Interviewer: The target is the FMN-binding domain-containing protein from Actinomycetes, and the binder is a nanobody. Residue numbers simply count along each chain.
Target sequence: MTGTATGRVSSTPYGPVQVAVTMVKGRITGIRALRTPTDAARSRQIAAMAVPRLTREALDAQGAGIDAVSGASYTSQGYVQSLQSALDRAGARAH
Starting nanobody, the first baseline: QVQLVESGGRLVQTGGSLRLSCAASGDTFSILVVGWFRQAPGKEREFVAAIDVLSGTTYYADSVAGRFTISRDNAKNTVALQMNSLKPEDTAIYYCAAKTFRRPSAEPDYWGQGTQVTVSS

Structure prediction before any mutation:
Amino acid sequence: MTGTATGRVSSTPYGPVQVAVTMVKGRITGIRALRTPTDAARSRQIAAMAVPRLTREALDAQGAGIDAVSGASYTSQGYVQSLQSALDRAGARAH
Amino acid sequence: QVQLVESGGRLVQTGGSLRLSCAASGDTFSILVVGWFRQAPGKEREFVAAIDVLSGTTYYADSVAGRFTISRDNAKNTVALQMNSLKPEDTAIYYCAAKTFRRPSAEPDYWGQGTQVTVSS
Repeated sequence: MTGTATGRVSSTPYGPVQVAVTMVKGRITGIRALRTPTDAARSRQIAAMAVPRLTREALDAQGAGIDAVSGASYTSQGYVQSLQSALDRAGARAH
Repeated sequence: QVQLVESGGRLVQTGGSLRLSCAASGDTFSILVVGWFRQAPGKEREFVAAIDVLSGTTYYADSVAGRFTISRDNAKNTVALQMNSLKPEDTAIYYCAAKTFRRPSAEPDYWGQGTQVTVSS
């Protein structure tokens, strides 16, 4: 189970969130944020501060079962939903 | 535990360019993001740009997109902000900020003292 899978776009009140996951032999090796909320300057700041932490948490957890970032709950929700979608797609490829 | 020191702020003319630098020391392994914020007189501090130090992903405020570039020197624990096509509206104190993995919030954990950028007409 090696390859890249793109999650579905997850809508939030502040804009879309979408990630892609890279896997090598069933392990998550990277996560890229393809879309993050940009509807306001504060949304861009929140994404810049929260997404790197969410990525670190997801790599450590090897999955989408991670904690939200305080002050970034909608961005955290969108990230988790898109990441789970990406992992589901990656798992479907393993069959 | 993280110290941030900005440099490079000065007076420049409209249309000019300027490069700011931010040097990080101390617990630099904990840093996830380095960013730039600015505060003009009488205004709230606003986000300018940030870089994810591991992935290299960059983030920009709309007001500076296409004119400013944030970058990281992997060898030096420094982050630079290249500012082109400067306008009087860019006049502000520019602050370097860092987000670490040690605190689970969307707010920066450490701030520098700031460097003054003044853009004259």
Structures and effects on binding alike are computed: reasonable guesses from a structure prediction model, not measurements. The first step is R103M + P104V, both in CDR3. How does it fare?

Designer: It is about as good a predicted binder as the baseline, which stays as it was. In the baseline, the backbone of the binder's R103 hydrogen-bonds to the target's R53, and M103 keeps that bond. P104 shares a backbone-to-backbone hydrogen bond with the target's S70; V104 loses it but rests against the target's R53. The arginine side chain is probably not essential at 103, since the contact there comes from the backbone.

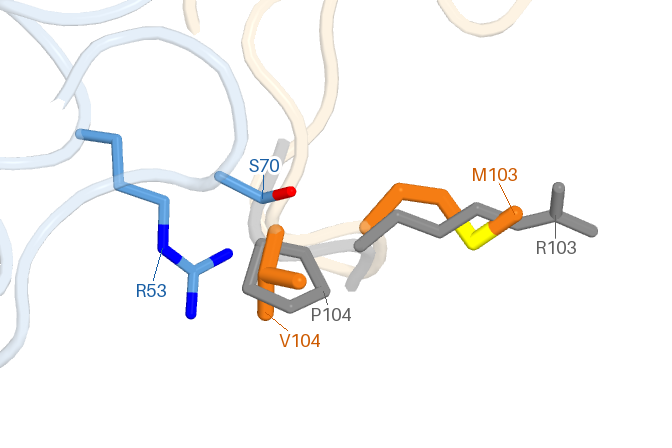
R103M + P104V, with the old side chains in gray, the new ones orange, and the target's R53 and S70 in blue. Dashes in these pictures mark polar contacts in a single prediction; only those that persist from model to model count as bonds in the text.

Interviewer: Next is F101P, also in CDR3. What does the model say?

Designer: F101P is neither a better nor a poorer predicted binder, so the baseline is unchanged. The phenylalanine lies against the target's R56, and its backbone hydrogen-bonds to the target's R53. Proline keeps the backbone bond but gives up the R56 contact, and the binder's L32 loses its contact with the target's P52. The aromatic ring seems dispensable in this setting.

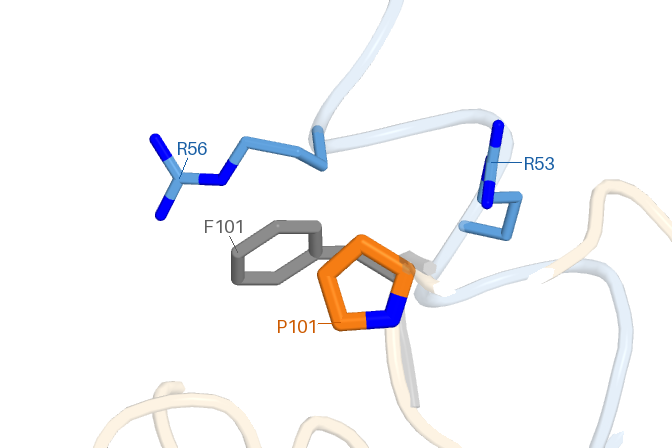
F101P beside the target's R53 and R56.

Interviewer: What about S105N, further along CDR3?

Designer: This mutation is a far poorer predicted binder, and the baseline stays. S105 touches the target's V69 and S70 only lightly, yet with N105 the model finds no reliable placement at all. Asparagine is larger than serine, so a likely reason is that there is little room for it here.

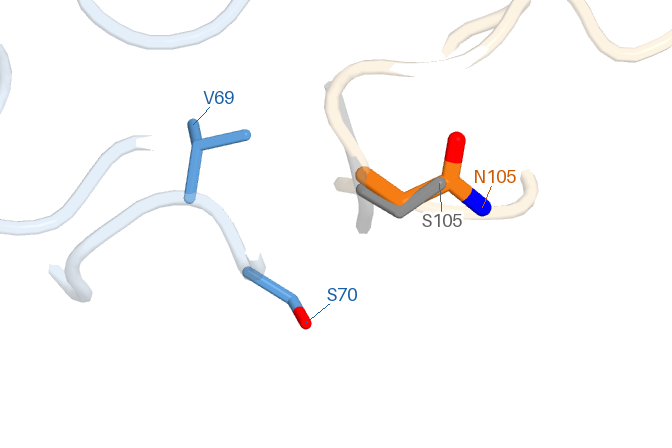
S105N laid onto the earlier design's pose, near the target's V69 and S70.

Interviewer: The following step is D52N in CDR2 + A106R in CDR3. What happens?

Designer: The pair is a far poorer predicted binder; the baseline is kept. Beforehand, the binder's D52 sits against the target's P52, while A106 forms a backbone-to-backbone hydrogen bond with the target's S70. Neither contact can be relied on afterwards. A long, charged arginine in place of a small alanine is a plausible cause, but the step doesn't separate the two mutations.

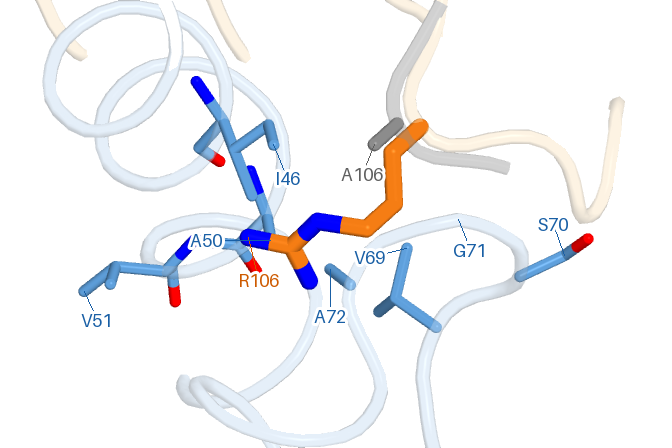
A106R laid onto the earlier design's pose, with the target's I46, A50, V51, V69, S70, G71 and A72.

Interviewer: And K99D + F101L, both in CDR3?

Designer: Together they make a poorer predicted binder, so the baseline doesn't move. K99 lies along the target's M49, and F101 has its contacts with the target's R53 and R56. The model no longer holds either residue in a dependable position. Aspartate is short and charged, which probably suits the nonpolar M49 badly, though F101L may share the blame.

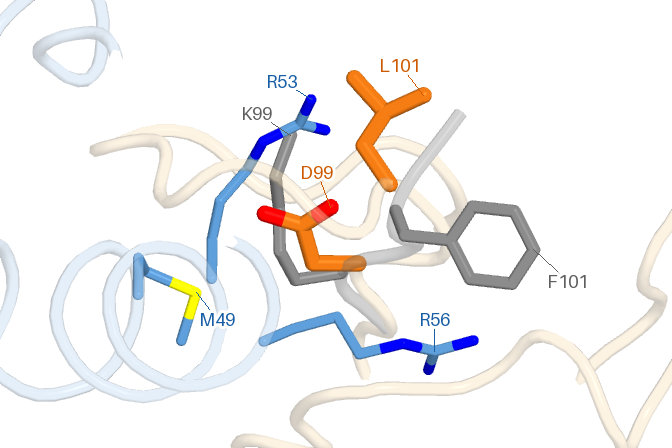
K99D + F101L laid onto the earlier design's pose, around the target's M49, R53 and R56.

Interviewer: Now F29S, in CDR1. Is there an effect?

Designer: Yes, F29S is a better predicted binder and becomes the new baseline. Position 29 has no steady contact with the target before or after the change. The one gain is elsewhere, where the binder's F101 now also rests against the target's E57. The contacts don't really explain the improvement.

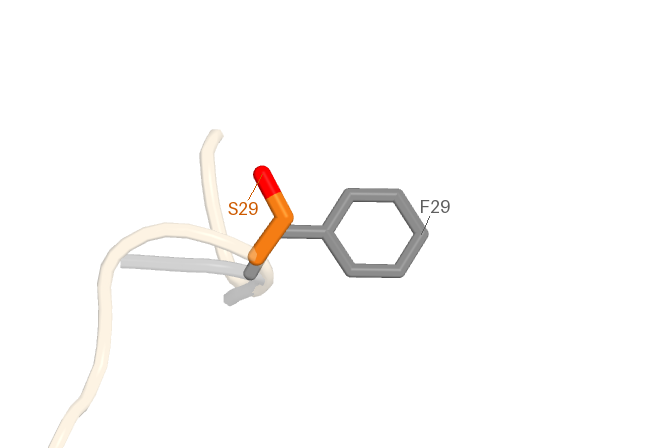
F29S, with no target residue close enough to be drawn.

Interviewer: On that baseline comes V33A in CDR1 + P104S in CDR3. How does it compare?

Designer: It is again a better predicted binder, and both mutations are carried forward. V33 touches the target's M49 and P52, whereas the smaller A33 keeps only P52. S104 preserves the backbone-to-backbone hydrogen bond with the target's S70. Elsewhere, the binder's Y59 gains the target's T36 and F37 loses M49. With contacts both won and lost, the source of the gain is unclear, and neither mutation can claim it alone.

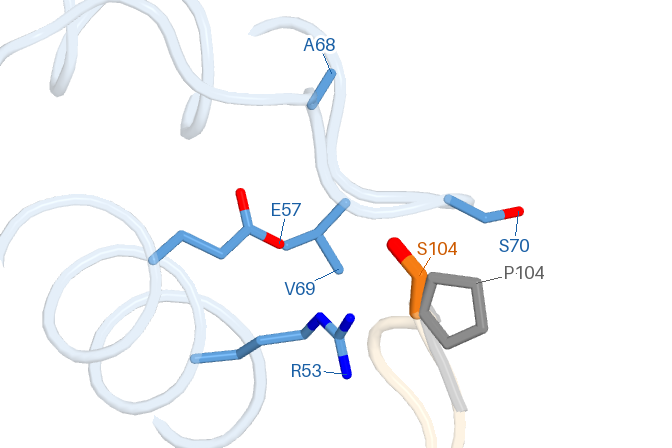
P104S from this step, with the target's R53, E57, A68, V69 and S70.

Interviewer: Then Y59M in CDR2 + R102K in CDR3. What is the outcome?

Designer: The step is a far poorer predicted binder, and the baseline remains. Y59 spreads over the target's T36, A47 and A48; R102 merely grazes the target's R53. Neither replacement is placed reliably. Arginine to lysine keeps the charge, so losing the tyrosine's broad ring looks the likelier problem, though the two weren't tried apart.

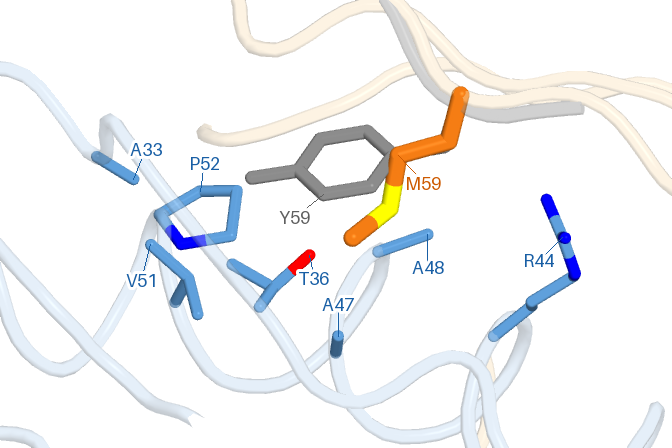
Y59M laid onto the earlier design's pose, near the target's A33, T36, R44, A47, A48, V51 and P52.

Interviewer: How about L32F in CDR1 + F101S in CDR3?

Designer: That combination is a far poorer predicted binder, so nothing is carried forward. In the baseline, L32 nestles against the target's P52, R53 and R56, and F101 reaches R53, R56 and E57 while its backbone bonds to R53. All of this becomes uncertain. The bulkier ring at 32 may not fit where leucine does, but the step can't tell that from an effect of F101S.

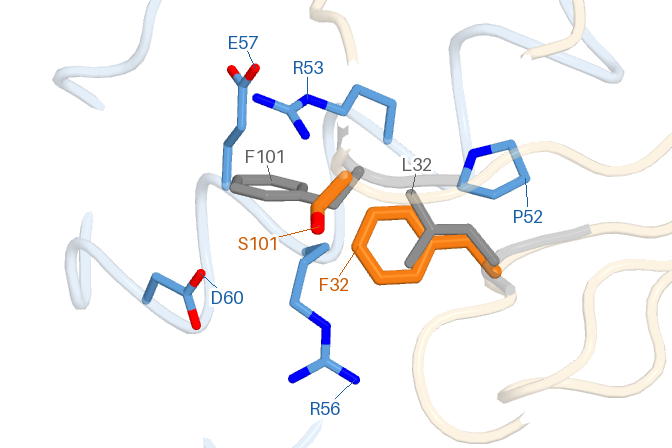
L32F + F101S, with the target's P52, R53, R56, E57 and D60.

Interviewer: A33N is next, on its own in CDR1. Does it matter?

Designer: A great deal: A33N is a far poorer predicted binder, and A33 stays in the baseline. The alanine rests on the target's P52, and with asparagine the model loses a trustworthy arrangement. Here a single mutation carries the whole effect. A larger, polar amide is probably a poor match for nonpolar proline.

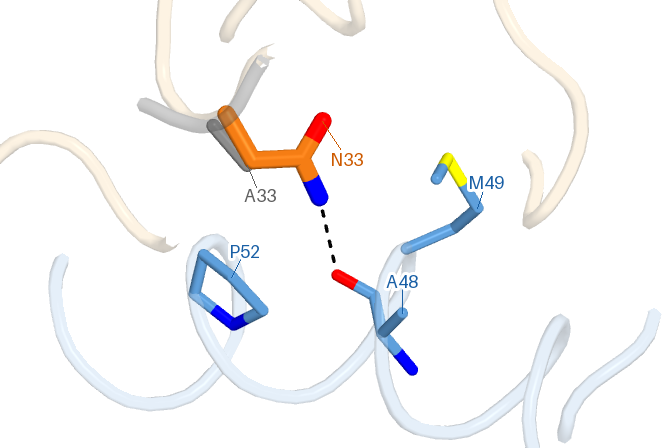
A33N facing the target's A48, M49 and P52.

Interviewer: The same position changes again in A33M + K99Y, the second in CDR3. Which way does that go?

Designer: It goes down sharply, to a far poorer predicted binder, and the baseline holds. A33 sits on the target's P52, and K99 has only a faint contact with the target's M49. Neither new side chain finds a dependable position. Both are nonpolar or aromatic, so size is the more likely obstacle, at one site or both.

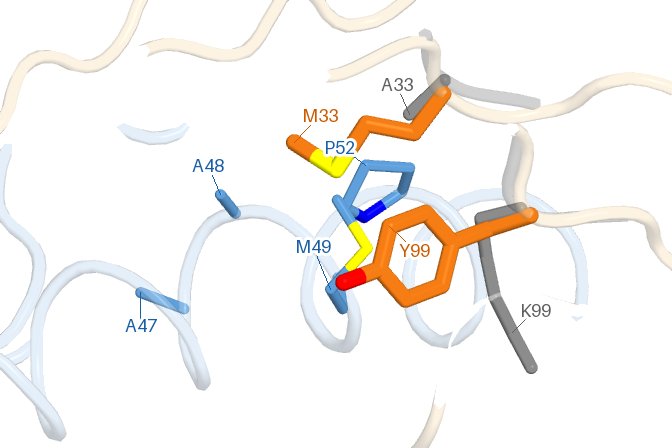
A33M + K99Y laid onto the earlier design's pose, near the target's A47, A48, M49 and P52.

Interviewer: Position 99 returns in K99V + F101P. What does this pair do?

Designer: It is a better predicted binder, and the baseline now includes both. V99 sits firmly against the target's M49 and R53, where K99 had only brushed M49. P101 gives up most of what F101 held, keeping a faint touch on R56. In exchange, the backbones of the binder's T100 and S105 hydrogen-bond to the target's R53, and S104 bonds to E57; Y59 loses T36. A compact nonpolar valine plausibly suits M49, but the pair shares the credit.

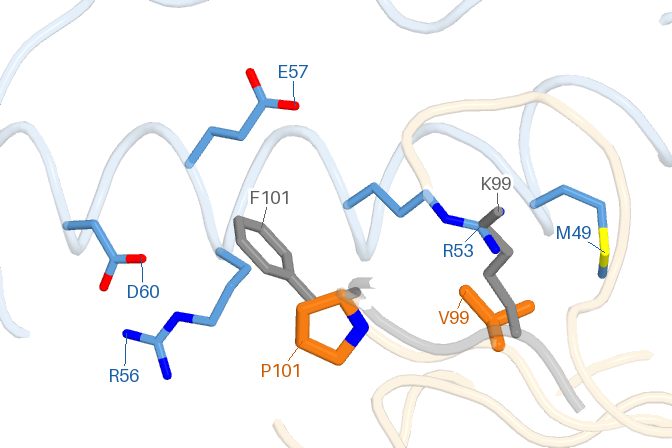
K99V + F101P, with the target's M49, R53, R56, E57 and D60.

Interviewer: Moving to CDR2, what about V53W + L54S?

Designer: The predicted binder is no better and no poorer, and the baseline stays put. Position 53 has no steady target contact with either side chain. L54 lightly touches the target's L59, and S54 doesn't. So little is at stake here that a null result is unsurprising.

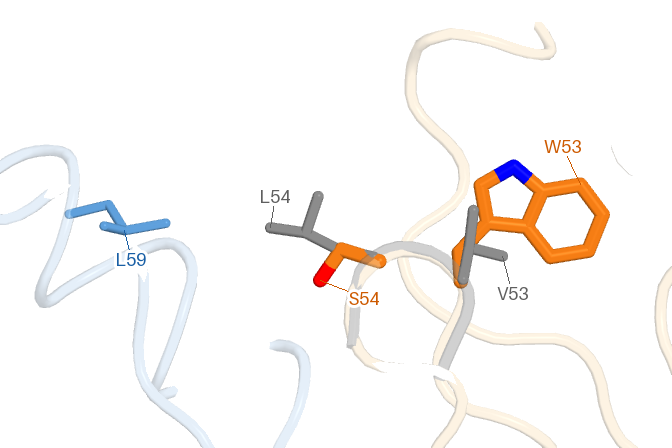
V53W + L54S, close to the target's L59.

Interviewer: And V53W + S55T, also in CDR2?

Designer: Again the prediction hardly shifts, and the baseline is retained. W53 still makes no steady contact. S55 grazes the target's I31 and R32, while T55 grazes only I31. Such faint contacts probably contribute little.

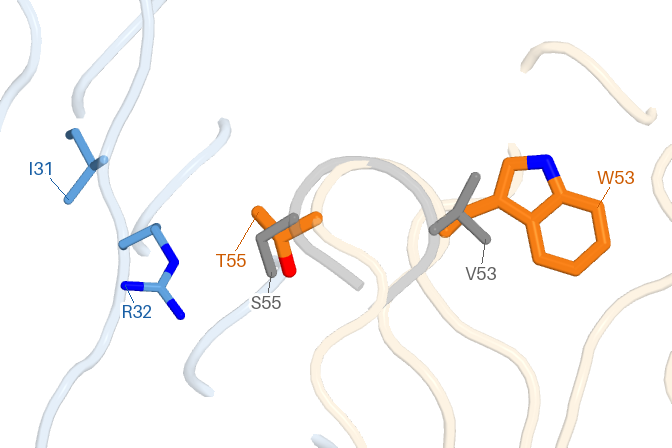
V53W + S55T, near the target's I31 and R32.

Interviewer: The next step is D52F in CDR2 + S104N in CDR3. How is it ranked?

Designer: As a far poorer predicted binder, leaving the baseline intact. On paper the contacts look richer: F52 covers the target's A48, V51 and P52, and the binder's Y59 regains T36. N104 keeps the backbone pairing with the target's S70, rests against V69, and its side chain hydrogen-bonds to the backbone of A68. What disappears is the S104 bond to the target's E57. That loss alone hardly accounts for so large a drop, so the contacts leave it unexplained.

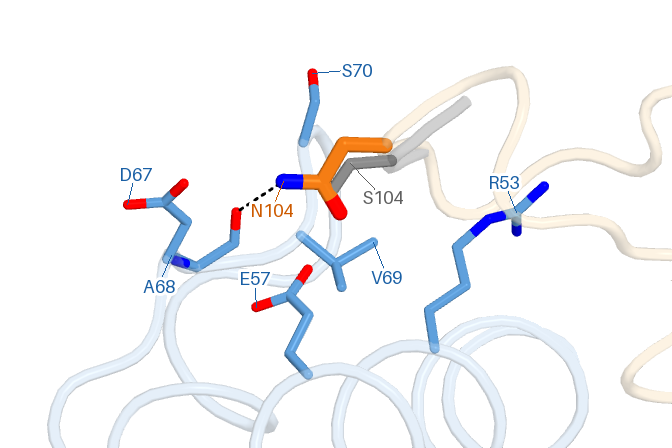
S104N from this step, with the target's R53, E57, D67, A68, V69 and S70.

Interviewer: Now A33V in CDR1 + A106P in CDR3. What changes?

Designer: The step is a far poorer predicted binder, so the baseline is unaltered. V33 touches the target's M49 as well as P52, and the binder's F47 also gains M49. But P106 loses the backbone-to-backbone bond with the target's S70 and the contact with G71, leaving faint touches on I46, M49, V69 and S70. The binder's S104 loses E57, and E107 loses its backbone bond to R53. Proline's limited backbone hydrogen bonding may be the cause, though A33V isn't cleared.

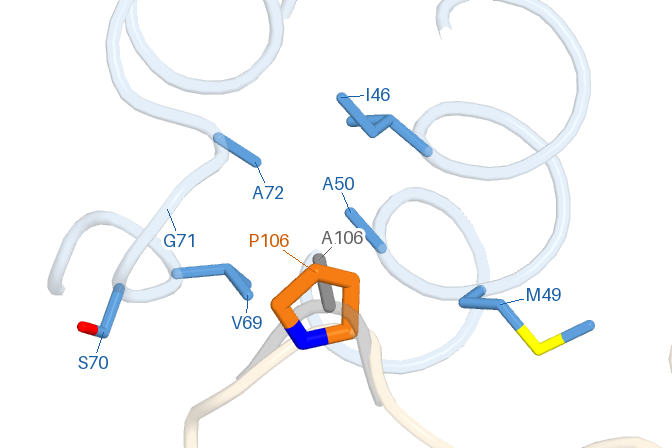
A106P from this step, with the target's I46, M49, A50, V69, S70, G71 and A72.

Interviewer: S55T now appears alone. Does it help?

Designer: No clear difference: it is an equally good predicted binder, and the baseline is unchanged. The faint contacts of S55 with the target's I31 and R32 give way to a hydrogen bond from T55's backbone to R32. That extra bond doesn't register in the prediction, and the contacts don't say why.

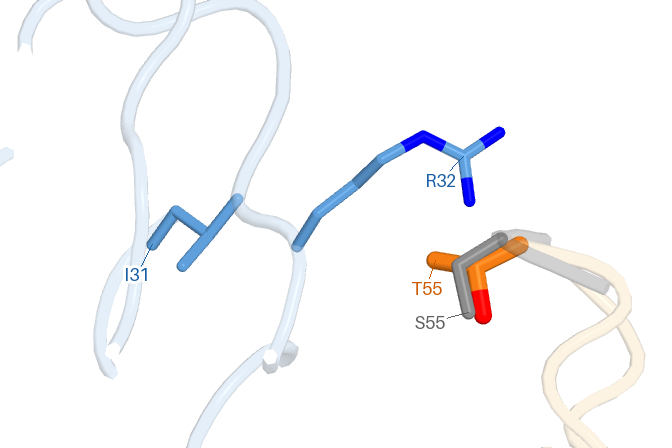
S55T beside the target's I31 and R32.

Interviewer: What of T28I, in CDR1?

Designer: It leaves the predicted binder level with the baseline, which carries on. Neither threonine nor isoleucine has a steady contact with the target, so the side chain here probably matters little to the interface.

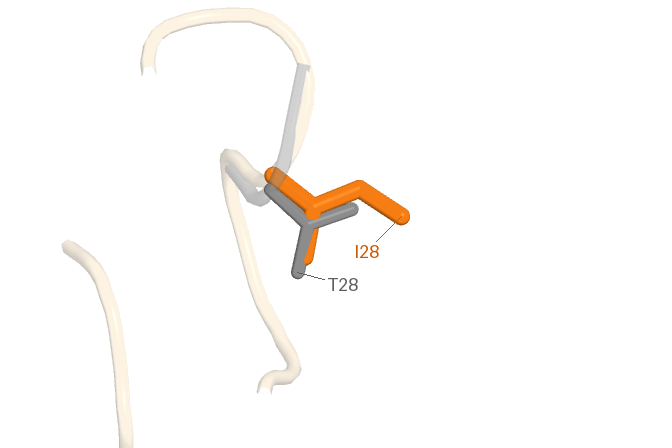
T28I, with no target residue close enough to be drawn.

Interviewer: And L32I in CDR1 + E107S in CDR3?

Designer: This is a poorer predicted binder, and the baseline stands. I32 keeps the target's P52 and R53 but loses R56. S107 keeps the backbone bond to R53 but loses E107's salt bridge with the target's R42. The binder's S104 gains a side-chain hydrogen bond to the backbone of A68. Losing the paired charges is a reasonable explanation, but L32I may contribute.

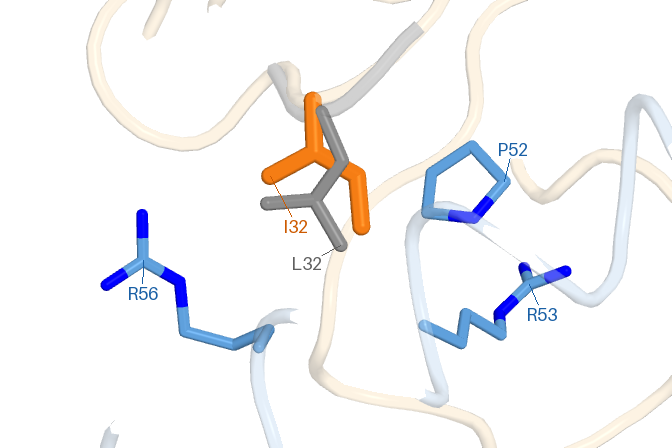
L32I from this step, with the target's P52, R53 and R56.

Interviewer: Which design comes out on top, then?

Designer: The baseline as it now stands, with F29S, V33A, K99V, F101P and P104S. It is a far better predicted binder than the starting design.
Final nanobody: QVQLVESGGRLVQTGGSLRLSCAASGDTSSILAVGWFRQAPGKEREFVAAIDVLSGTTYYADSVAGRFTISRDNAKNTVALQMNSLKPEDTAIYYCAAVTPRRSSAEPDYWGQGTQVTVSS

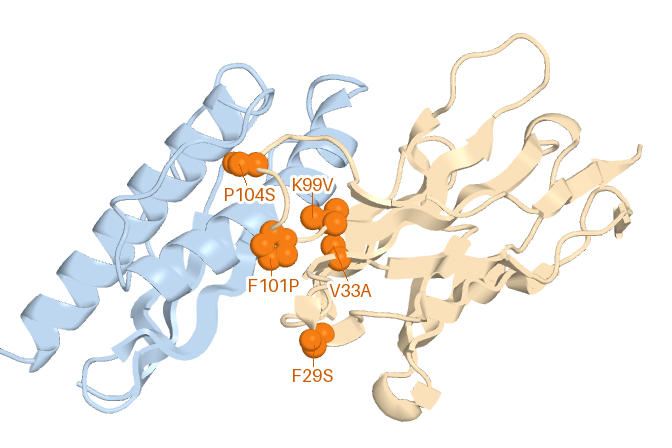
The whole final complex, target pale blue and binder pale orange, with the side chains that differ from the start as orange spheres.

Interviewer: What does this target want from a binder?

Designer: The predictions favor small or compact nonpolar side chains against the target's P52 and M49. At 33, alanine serves well and asparagine is clearly unfavorable; methionine and valine appear only in failed pairs, although valine was present at the start. Leucine is the safest choice at 32, and valine at 99 belongs to a successful pair. Tyrosine at 59 covers the target's A47 and A48 and is best kept.

Along CDR3, the predictions favor serine at 104 and 105 and alanine at 106, which keep the loop close to the target's S70, E57 and R53. Asparagine at 105 is to be avoided. Arginine or proline at 106 and asparagine at 104 look risky, though each was tried only alongside another mutation. Position 101 doesn't need an aromatic ring: proline is neutral alone and part of a gain with K99V.

Acids suit the target's arginines: in the final model E107 pairs with R42, D62 with R44 and D109 with R53. Only E107 was tested, and only in a pair. D52 is also worth keeping, since both steps that replaced it did badly. The framework residues F37 and F47 cover the target's Q45 and its neighbors but were never varied, so their importance is inferred from contacts alone.

Positions 28, 53 and 55 offer little leverage with the changes tried. F29S is the reminder that a mutation without target contacts can still improve a prediction, for reasons the contacts don't reveal.